Student: The target is a phosphoesterase from Eubacteriales: MKLYYDFHIHSALSPCGDDDMTPNNIVNMSILKGLDAIAVTDHNNAANCEACVELGRRNGIIVVPGMEVQTKEEVHVLCLFKTIEKVKSFEAELYKHFEWIPNSEELLGRQLIFDENDELKGEEKRLLIHSVDLSIYALVELAHSHEGLAIPAHIERKAFSLIANLGFLPPDLKVDALELSKMTAHEKFTAKNPMYRNYRFISNSDAHYLHDISERENWLEVDEKNIESIFKTLGRSSKGGLK

The starting nanobody, numbered sequentially: EVQLLESGGGLVQAGDSLRLSCAASGRTSKIYVDGWFRQAPGKEREFVAAIRVVNGKTYYADSVKGRFTISRDNAKNTVYLQMNSLKPEDTAIYYCAAQPLPGLEDPTDPEDYDYWGQGTQVTVSS

Predicted structure:
Amino acid sequence: MKLYYDFHIHSALSPCGDDDMTPNNIVNMSILKGLDAIAVTDHNNAANCEACVELGRRNGIIVVPGMEVQTKEEVHVLCLFKTIEKVKSFEAELYKHFEWIPNSEELLGRQLIFDENDELKGEEKRLLIHSVDLSIYALVELAHSHEGLAIPAHIERKAFSLIANLGFLPPDLKVDALELSKMTAHEKFTAKNPMYRNYRFISNSDAHYLHDISERENWLEVDEKNIESIFKTLGRSSKGGLK
Amino acid sequence: EVQLLESGGGLVQAGDSLRLSCAASGRTSKIYVDGWFRQAPGKEREFVAAIRVVNGKTYYADSVKGRFTISRDNAKNTVYLQMNSLKPEDTAIYYCAAQPLPGLEDPTDPEDYDYWGQGTQVTVSS
């Protein structure tokens, strides 16, 4: 069956995310767009995932906890987990490699944390939009050791991407899938880059504003509409990012 | 809502220096990358330099590397382009540009910048 998804959404926790990207607004807009599953993947932090997961449970939409990690090589990688406990254990280990630099709200924007009622719980004072001190290899290994998925983001972009910073996907890097930008057709990309034809591709919005959350157009073929089937379809245990 | 204003252009001799400034105003949009582009008559707009606001990482076109320096004063929200050893080939209208997203796809691509200044003329005579 088709599961319609958007696994790359930034909340108001990301300083580049609009302040209206609150847990309720994200979940409600995703339901209006007819999505079956979403992931809120803020830069290097999962603090708004708990509210989003709870709202997903209440409203009948799957919310996958996760984050978008920036590696030492300045590559963005989506790290997705089945539970809040798993993403929090991953975050705790990640943060041993993440320098504390103060956020400058006037320059960069606020980093807002909400509860499930969109009440402000606090602000993350540590700047989130910089690299952790882990290579992409170490990051993929860390995500897998916490039973997560590691999906290099927007791999064809000229900045913050695997291709821009490494030249190509190393064959020994055990990614679970590859993200292409929403403007890049999967067939056209693999026709021009046949070395990637055996990888699973996904496309997401990279939304920073509510209107940018994906339309009902990207889907996975799944056995059931649940988080277990998402992870089975994307999971490293099937092909390490290969179809 | 973000407005960019360039200054510091003018007429100089080959080998001279100029410093361009670009002041940003309007505080409702965030800026994560500043860029300088230039356009000579009858040519396409070309990349000159860019700087990331967060970590100060810089990018330069090969034609200006070693001669031009981009810098930023975060307190004044102002970006600078120091142009040394100017050549007649550097004659152009210089534009500053800004990108509001930290996930900028290509700091060298003008289509990745949302905000643009009006431009300032730089003329280098031989």
């Amino acid at each position: 069956m088709k599961l319609y998804y958007d696994f790359h959404i930034h909340s108001a926790l990301s300083p580049c995310g609009d302040d209206d990207m609150t847990p309720n607004n994200i979940v409600n807009m995703s339901i209006l767009k007819g999505l079956d599953a979403i992931a809120v993947t803020d830069h290097n932090n999962a603090a708004n995932c708990e509210a989003c997961v709870e709202l997903g449970r209440r409203n009948g939409i799957i919310v996958v906890p996760g984050m978008e990690v920036q590696t030492k090589e300045e590559v963005h990688v989506l790290c997705l987990f089945k539970t809040i406990e798993k993403v929090k254990s991953f975050e705790a280990e990640l943060y041993k490699h993440f320098e504390w630099i103060p956020n400058s709200e006037e320059l960069l924007g606020r980093q807002l944390i909400f509860d499930e009622n969109d009440e402000l719980k606090g602000e993350e004072k540590r700047l989130l939009i910089h690299s952790v001190d882990l290579s992409i290899y170490a990051l993929v290994e860390l995500a897998h050791s916490h039973e997560g998925l590691a999906i290099p983001a927007h791999i064809e972009r000229k900045a913050f991407s695997l291709i821009a910073n490494l030249g190509f996907l190393p064959p020994d890097l055990k990614v679970d899938a590859l993200e292409l930008s929403k403007m890049t057709a999967h067939e056209k990309f693999t026709a021009k880059n046949p070395m990637y034809r055996n990888y699973r591709f996904i496309s997401n919005s990279d939304a920073h504003y509510l209107h940018d959350i994906s339309e009902r157009e990207n889907w996975l073929e799944v056995d059931e509409k649940n988080i277990e089937s998402i992870f089975k379809t994307l999971g490293r245990s099937s092909k390490g990012g290969l179809k | 809502e973000v407005q960019l204003l360039e200054s510091g252009g003018g007429l100089v001799q080959a080998g001279d220096s100029l410093r361009l400034s670009c002041a940003a105003s309007g505080r409702t949009s965030k800026i994560y990358v500043d860029g300088w582009f230039r356009q000579a008559p009858g040519k396409e707009r070309e990349f000159v330099a860019a700087i990331r606001v967060v970590n100060g990482k810089t990018y330069y076109a090969d034609s200006v590397k070693g001669r031009f320096t981009i810098s930023r004063d975060n307190a004044k929200n102002t970006v600078y382009l120091q142009m040394n050893s100017l050549k007649p080939e550097d004659t152009a209208i210089y534009y500053c540009a800004a990108q509001p997203l930290p996930g900028l796809e290509d700091p060298t691509d003008p289509e990745d910048y949302d905000y643009w200044g009006q431009g300032t003329q730089v003329t280098v005579s031989s």

All structures and binding outcomes here are computed, not measured.

Is phenylalanine in place of binder Tyr32, with histidine for Pro102, methionine for Leu104 and aspartate for Glu105, an upgrade?

Tutor: No, more of a predicted sidegrade, so the starting design stays. Lacking tyrosine's hydroxyl, Phe32 loses hydrogen bonds to the target backbone, while Asp105 gains a salt bridge with target Arg157. Gains and losses may cancel.

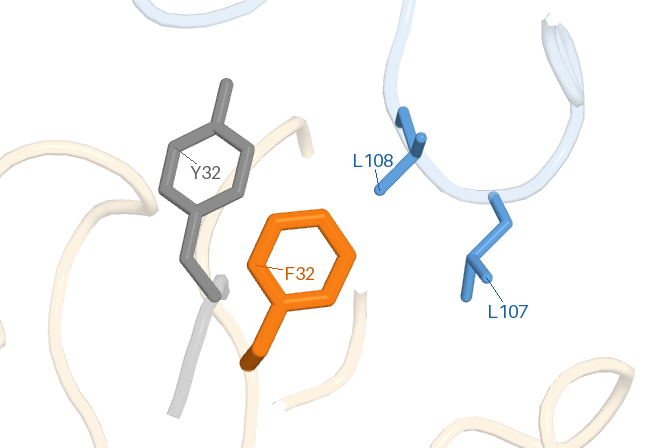
Phenylalanine (orange) in place of Tyr32 (gray, overlaid on the new pose), with target Leu107 and Leu108 (blue). Each close-up shows one of several predicted models, with close polar atoms joined by dashes; the description keeps to bonds found in a majority of the models.

Student: Does phenylalanine in place of Tyr32, with aspartate for Asn55, methionine for Leu104 and valine for Pro107, reduce affinity?

Tutor: No, it raises predicted affinity, and this variant becomes the current lead. Phe32, in CDR1, keeps tyrosine's packing against target Cys16, Leu108 and Ile129, though Asp55 sits near the like-charged target Glu74. No single edit can take the credit.

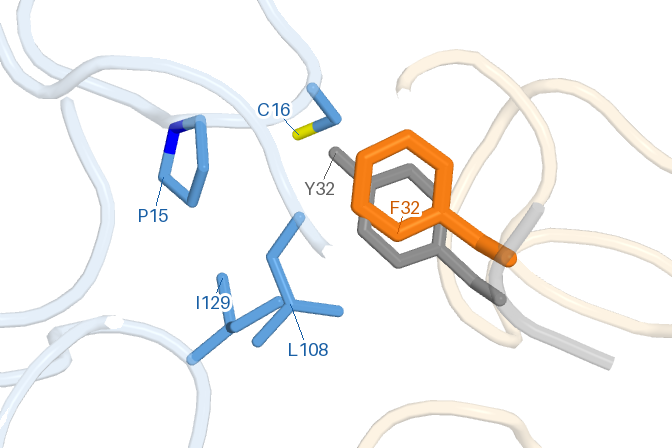
Phenylalanine in place of Tyr32, with target Pro15, Cys16, Leu108 and Ile129.

Student: Should asparagine in place of Gly103 be considered a downgrade?

Tutor: Yes, a predicted downgrade. This CDR3 glycine skims target Ala159 and Phe160. Asparagine grazes target Arg157 instead, and binder Phe32 leaves its hydrophobic patch for target Phe160.

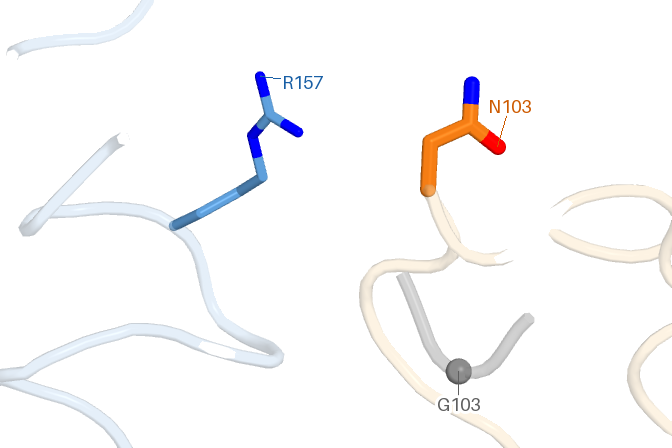
Asparagine in place of Gly103, old binder overlaid, with target Arg157.

Student: Might threonine in place of Arg52 bind more poorly?

Tutor: Yes, far poorer binding is expected, with no reliable pose. In the current lead, this CDR2 arginine forms a salt bridge with target Glu74, which short, neutral threonine cannot replace.

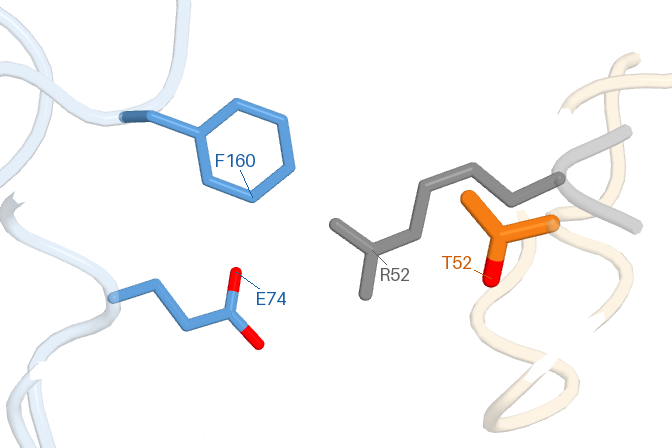
Threonine in place of Arg52, with target Glu74 and Phe160.

Student: With tyrosine in place of Gly103, is the binder stronger or weaker?

Tutor: Much weaker, by prediction. Tyrosine only brushes target Arg157, and binder Val54 loses target Leu108. Since asparagine also hurts, the loop probably depends on glycine's smallness or flexibility.

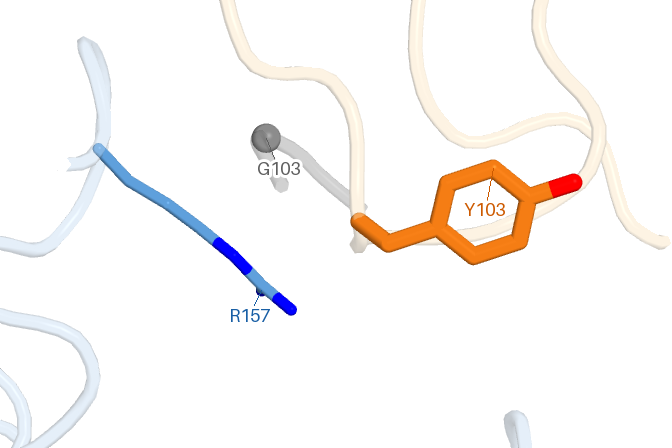
Tyrosine in place of Gly103, old binder overlaid, with target Arg157.

Student: What follows from glycine in place of Val53?

Tutor: Decline, and the predicted drop is steep, leaving the pose uncertain. Valine rests against Leu107 and Leu108 on a target helix. Glycine removes that hydrophobic side chain and may loosen CDR2.

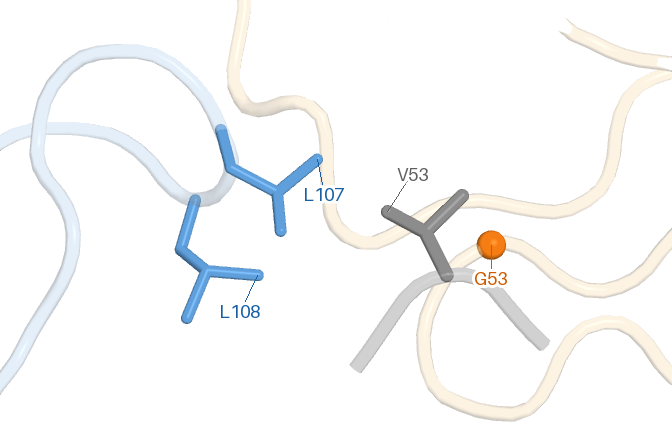
Glycine in place of Val53, with target Leu107 and Leu108.

Student: Is lysine in place of Phe32 an upgrade?

Tutor: No, a predicted downgrade. Lysine hydrogen-bonds to the backbone of target Leu108 but gives up the ring's packing there and on target Cys16 and Ile129. A charged group seems a poor trade on this nonpolar patch.

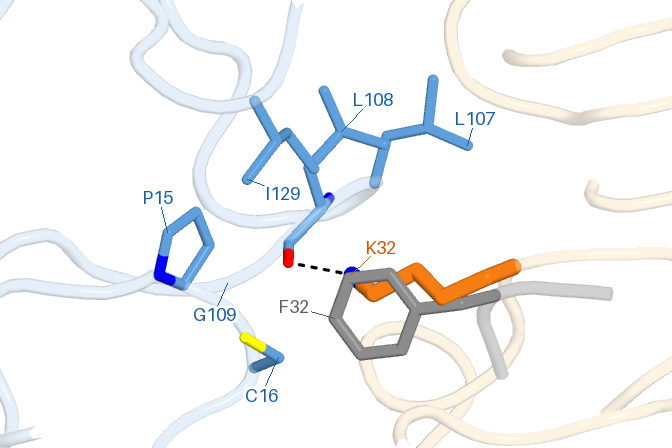
Lysine in place of Phe32, with target Pro15, Cys16, Leu107, Leu108, Gly109 and Ile129.

Student: Does glycine in place of Leu101 reduce affinity?

Tutor: Yes, predicted affinity falls. Leucine lies against target His208, whereas glycine hardly reaches target Cys16. Binder Pro102 picks up target His43, apparently too little compensation.

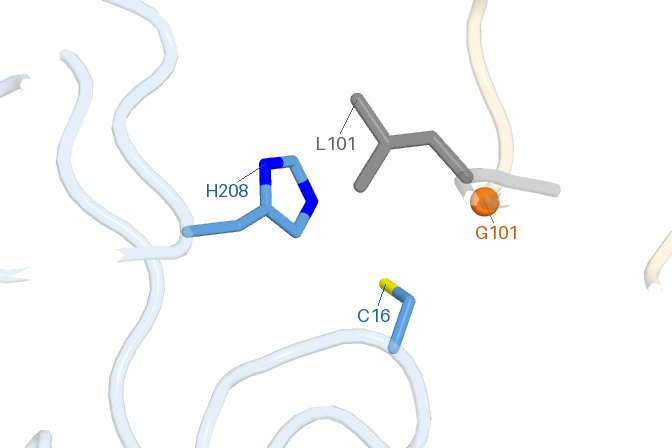
Glycine in place of Leu101, with target Cys16 and His208.

Student: Would serine in place of Lys30, prolines for Val53 and Val54, and valine for Pro102 count as a downgrade?

Tutor: Yes, a large predicted downgrade, with no trustworthy pose. The original valines together cover target Leu107, Leu108, Leu127 and Ile129. Consecutive prolines could distort CDR2, but the edits cannot be judged separately.

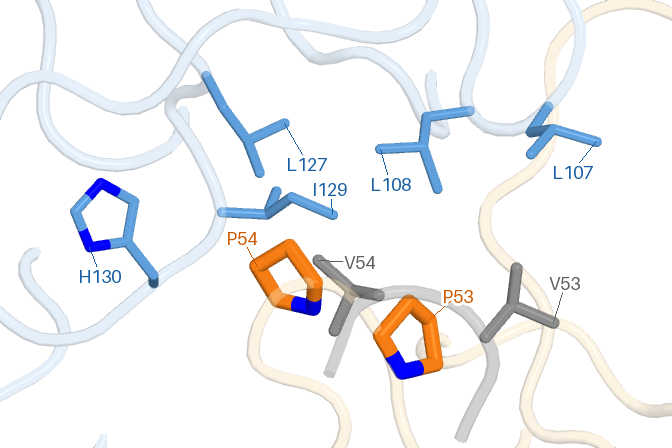
Prolines in place of Val53 and Val54, with target Leu107, Leu108, Leu127, Ile129 and His130.

Student: Might asparagine in place of Ser29, with leucine for Phe32, valine for Leu101 and serine for Asp106, bind more poorly?

Tutor: Yes, poorer binding is expected. Leu32 makes only slight contact with target Ile129, Val101 swaps target His208 for Cys16, and Ser106 loses aspartate's salt bridge with target Lys158. Any of these could contribute.

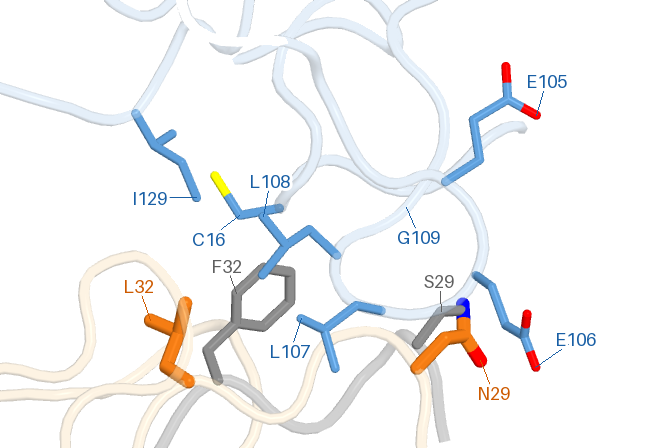
Asparagine in place of Ser29 and leucine for Phe32, with target Cys16, Glu105 through Gly109, and Ile129.

Student: Does aspartate in place of Pro102 make a stronger binder or a weaker one?

Tutor: A stronger one, as modelled, and it becomes the current lead. Proline packs against target Cys16 and Ile129; aspartate instead meets target His208 and hydrogen-bonds to target Tyr209, plausibly a good polar match. Binder Leu101 gains target Pro15, and Phe32 moves to target Phe160. That move also occurs with Asn103, so alone it cannot explain the gain.

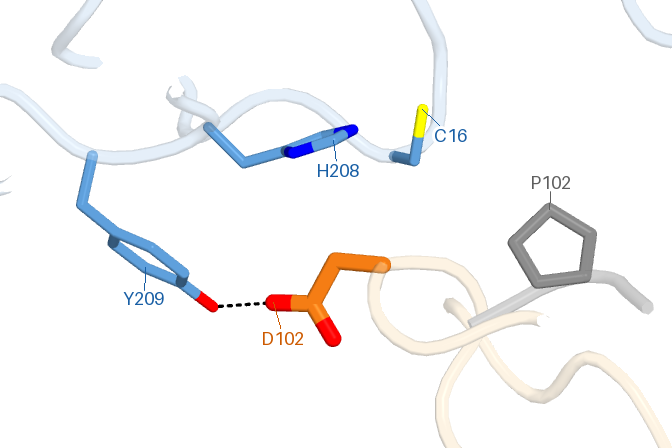
Aspartate in place of Pro102, old binder overlaid, with target Cys16, His208 and Tyr209.

Student: Give me a verdict on the effect of asparagine in place of Asp34.

Tutor: None, as predicted binding is about the same, so Asp34 stays. Neither side chain touches the target consistently, and the charge seems dispensable.

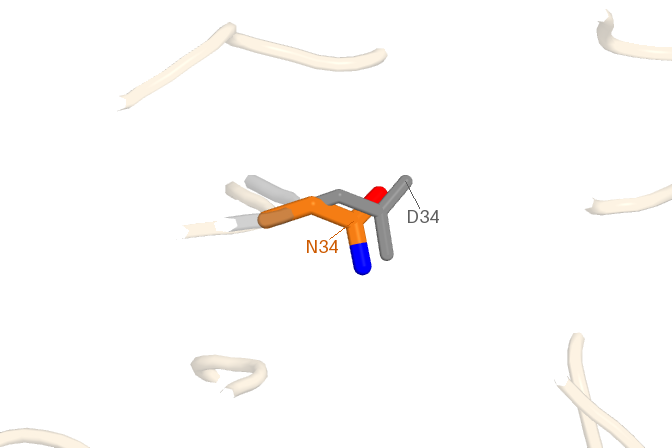
Asparagine in place of Asp34, with no target residue close enough to draw.

Student: Is alanine in place of Val33 an upgrade?

Tutor: Yes, a predicted upgrade, and now the current lead. Neither residue makes lasting target contact, although binder Glu105 gains packing against target Lys158. The contacts leave this largely unexplained; the smaller side chain may let the loops settle differently.

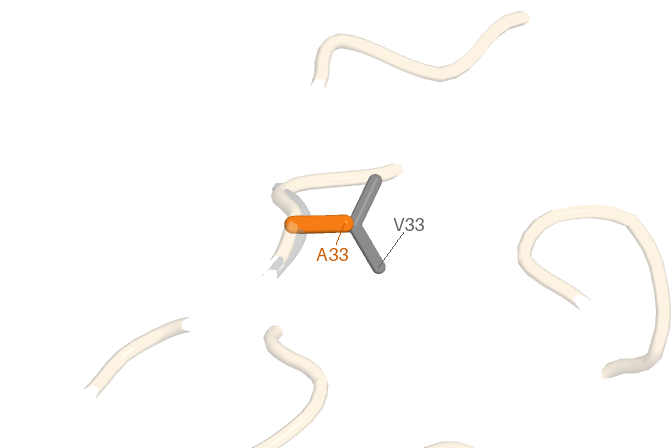
Alanine in place of Val33, with no target residue close enough to draw.

Student: Does valine in place of Ile31, with isoleucine for Val53, histidine for Val54 and asparagine for Asp106, reduce affinity?

Tutor: Yes, it lowers predicted affinity. Yet Ile53 adds target Leu108, and His54 keeps valine's packing while hydrogen-bonding to the backbone of target Ile129. The contacts don't account for the loss, though Asn106 does remove a negative charge beside target Lys158.

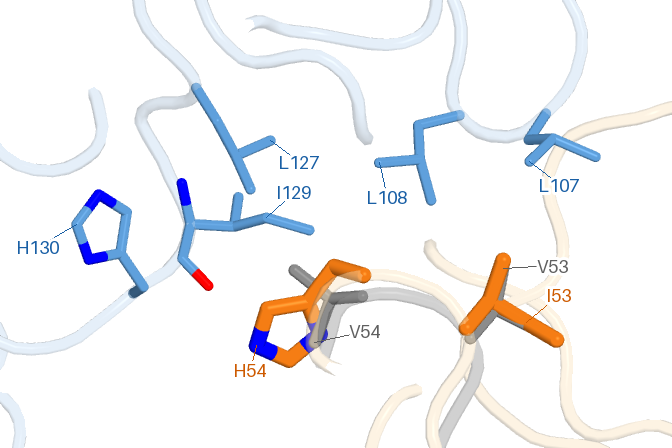
Histidine in place of Val54 and isoleucine for Val53, with target Leu107, Leu108, Leu127, Ile129 and His130.

Student: Which design is best overall?

Tutor: The one carrying Phe32, Ala33, Asp55, Asp102, Met104 and Val107. It is predicted to bind far better than the start, with a confidently modelled interface: EVQLLESGGGLVQAGDSLRLSCAASGRTSKIFADGWFRQAPGKEREFVAAIRVVDGKTYYADSVKGRFTISRDNAKNTVYLQMNSLKPEDTAIYYCAAQPLDGMEDVTDPEDYDYWGQGTQVTVSS

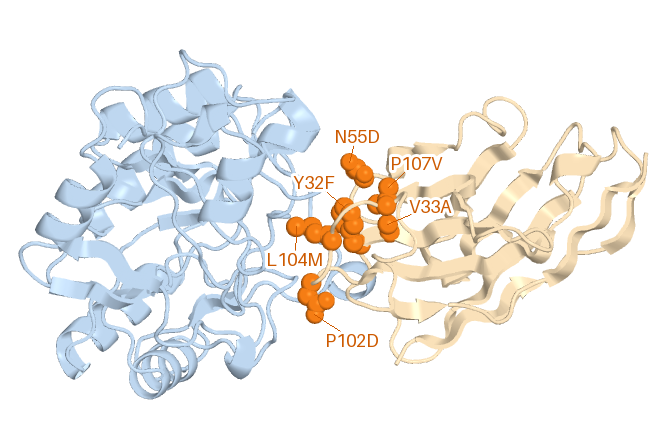
The final complex, target pale blue and binder pale orange, with changed side chains as orange spheres.

Student: What does this target want from a binder?

Tutor: The predictions favor hydrophobic side chains at binder positions 53, 54 and 101, covering target Leu107, Leu108, Leu127, Ile129 and Cys16, and an aromatic ring at 32, which ends up against target Phe160.

Around these, they favor complementary polar groups. Binder Arg52 pairs with target Glu74, binder Asp102 with target Tyr209, and binder Lys30 with the target backbone. Acidic binder residues at 105, 109 and 112 form salt bridges with target Arg157 and Lys158, though none is tested alone.

They also favor keeping Gly103 and Ala33 small. They argue against glycine at 53 or 101, lysine at 32, threonine at 52, larger residues at 103 and, less certainly, paired prolines in CDR2.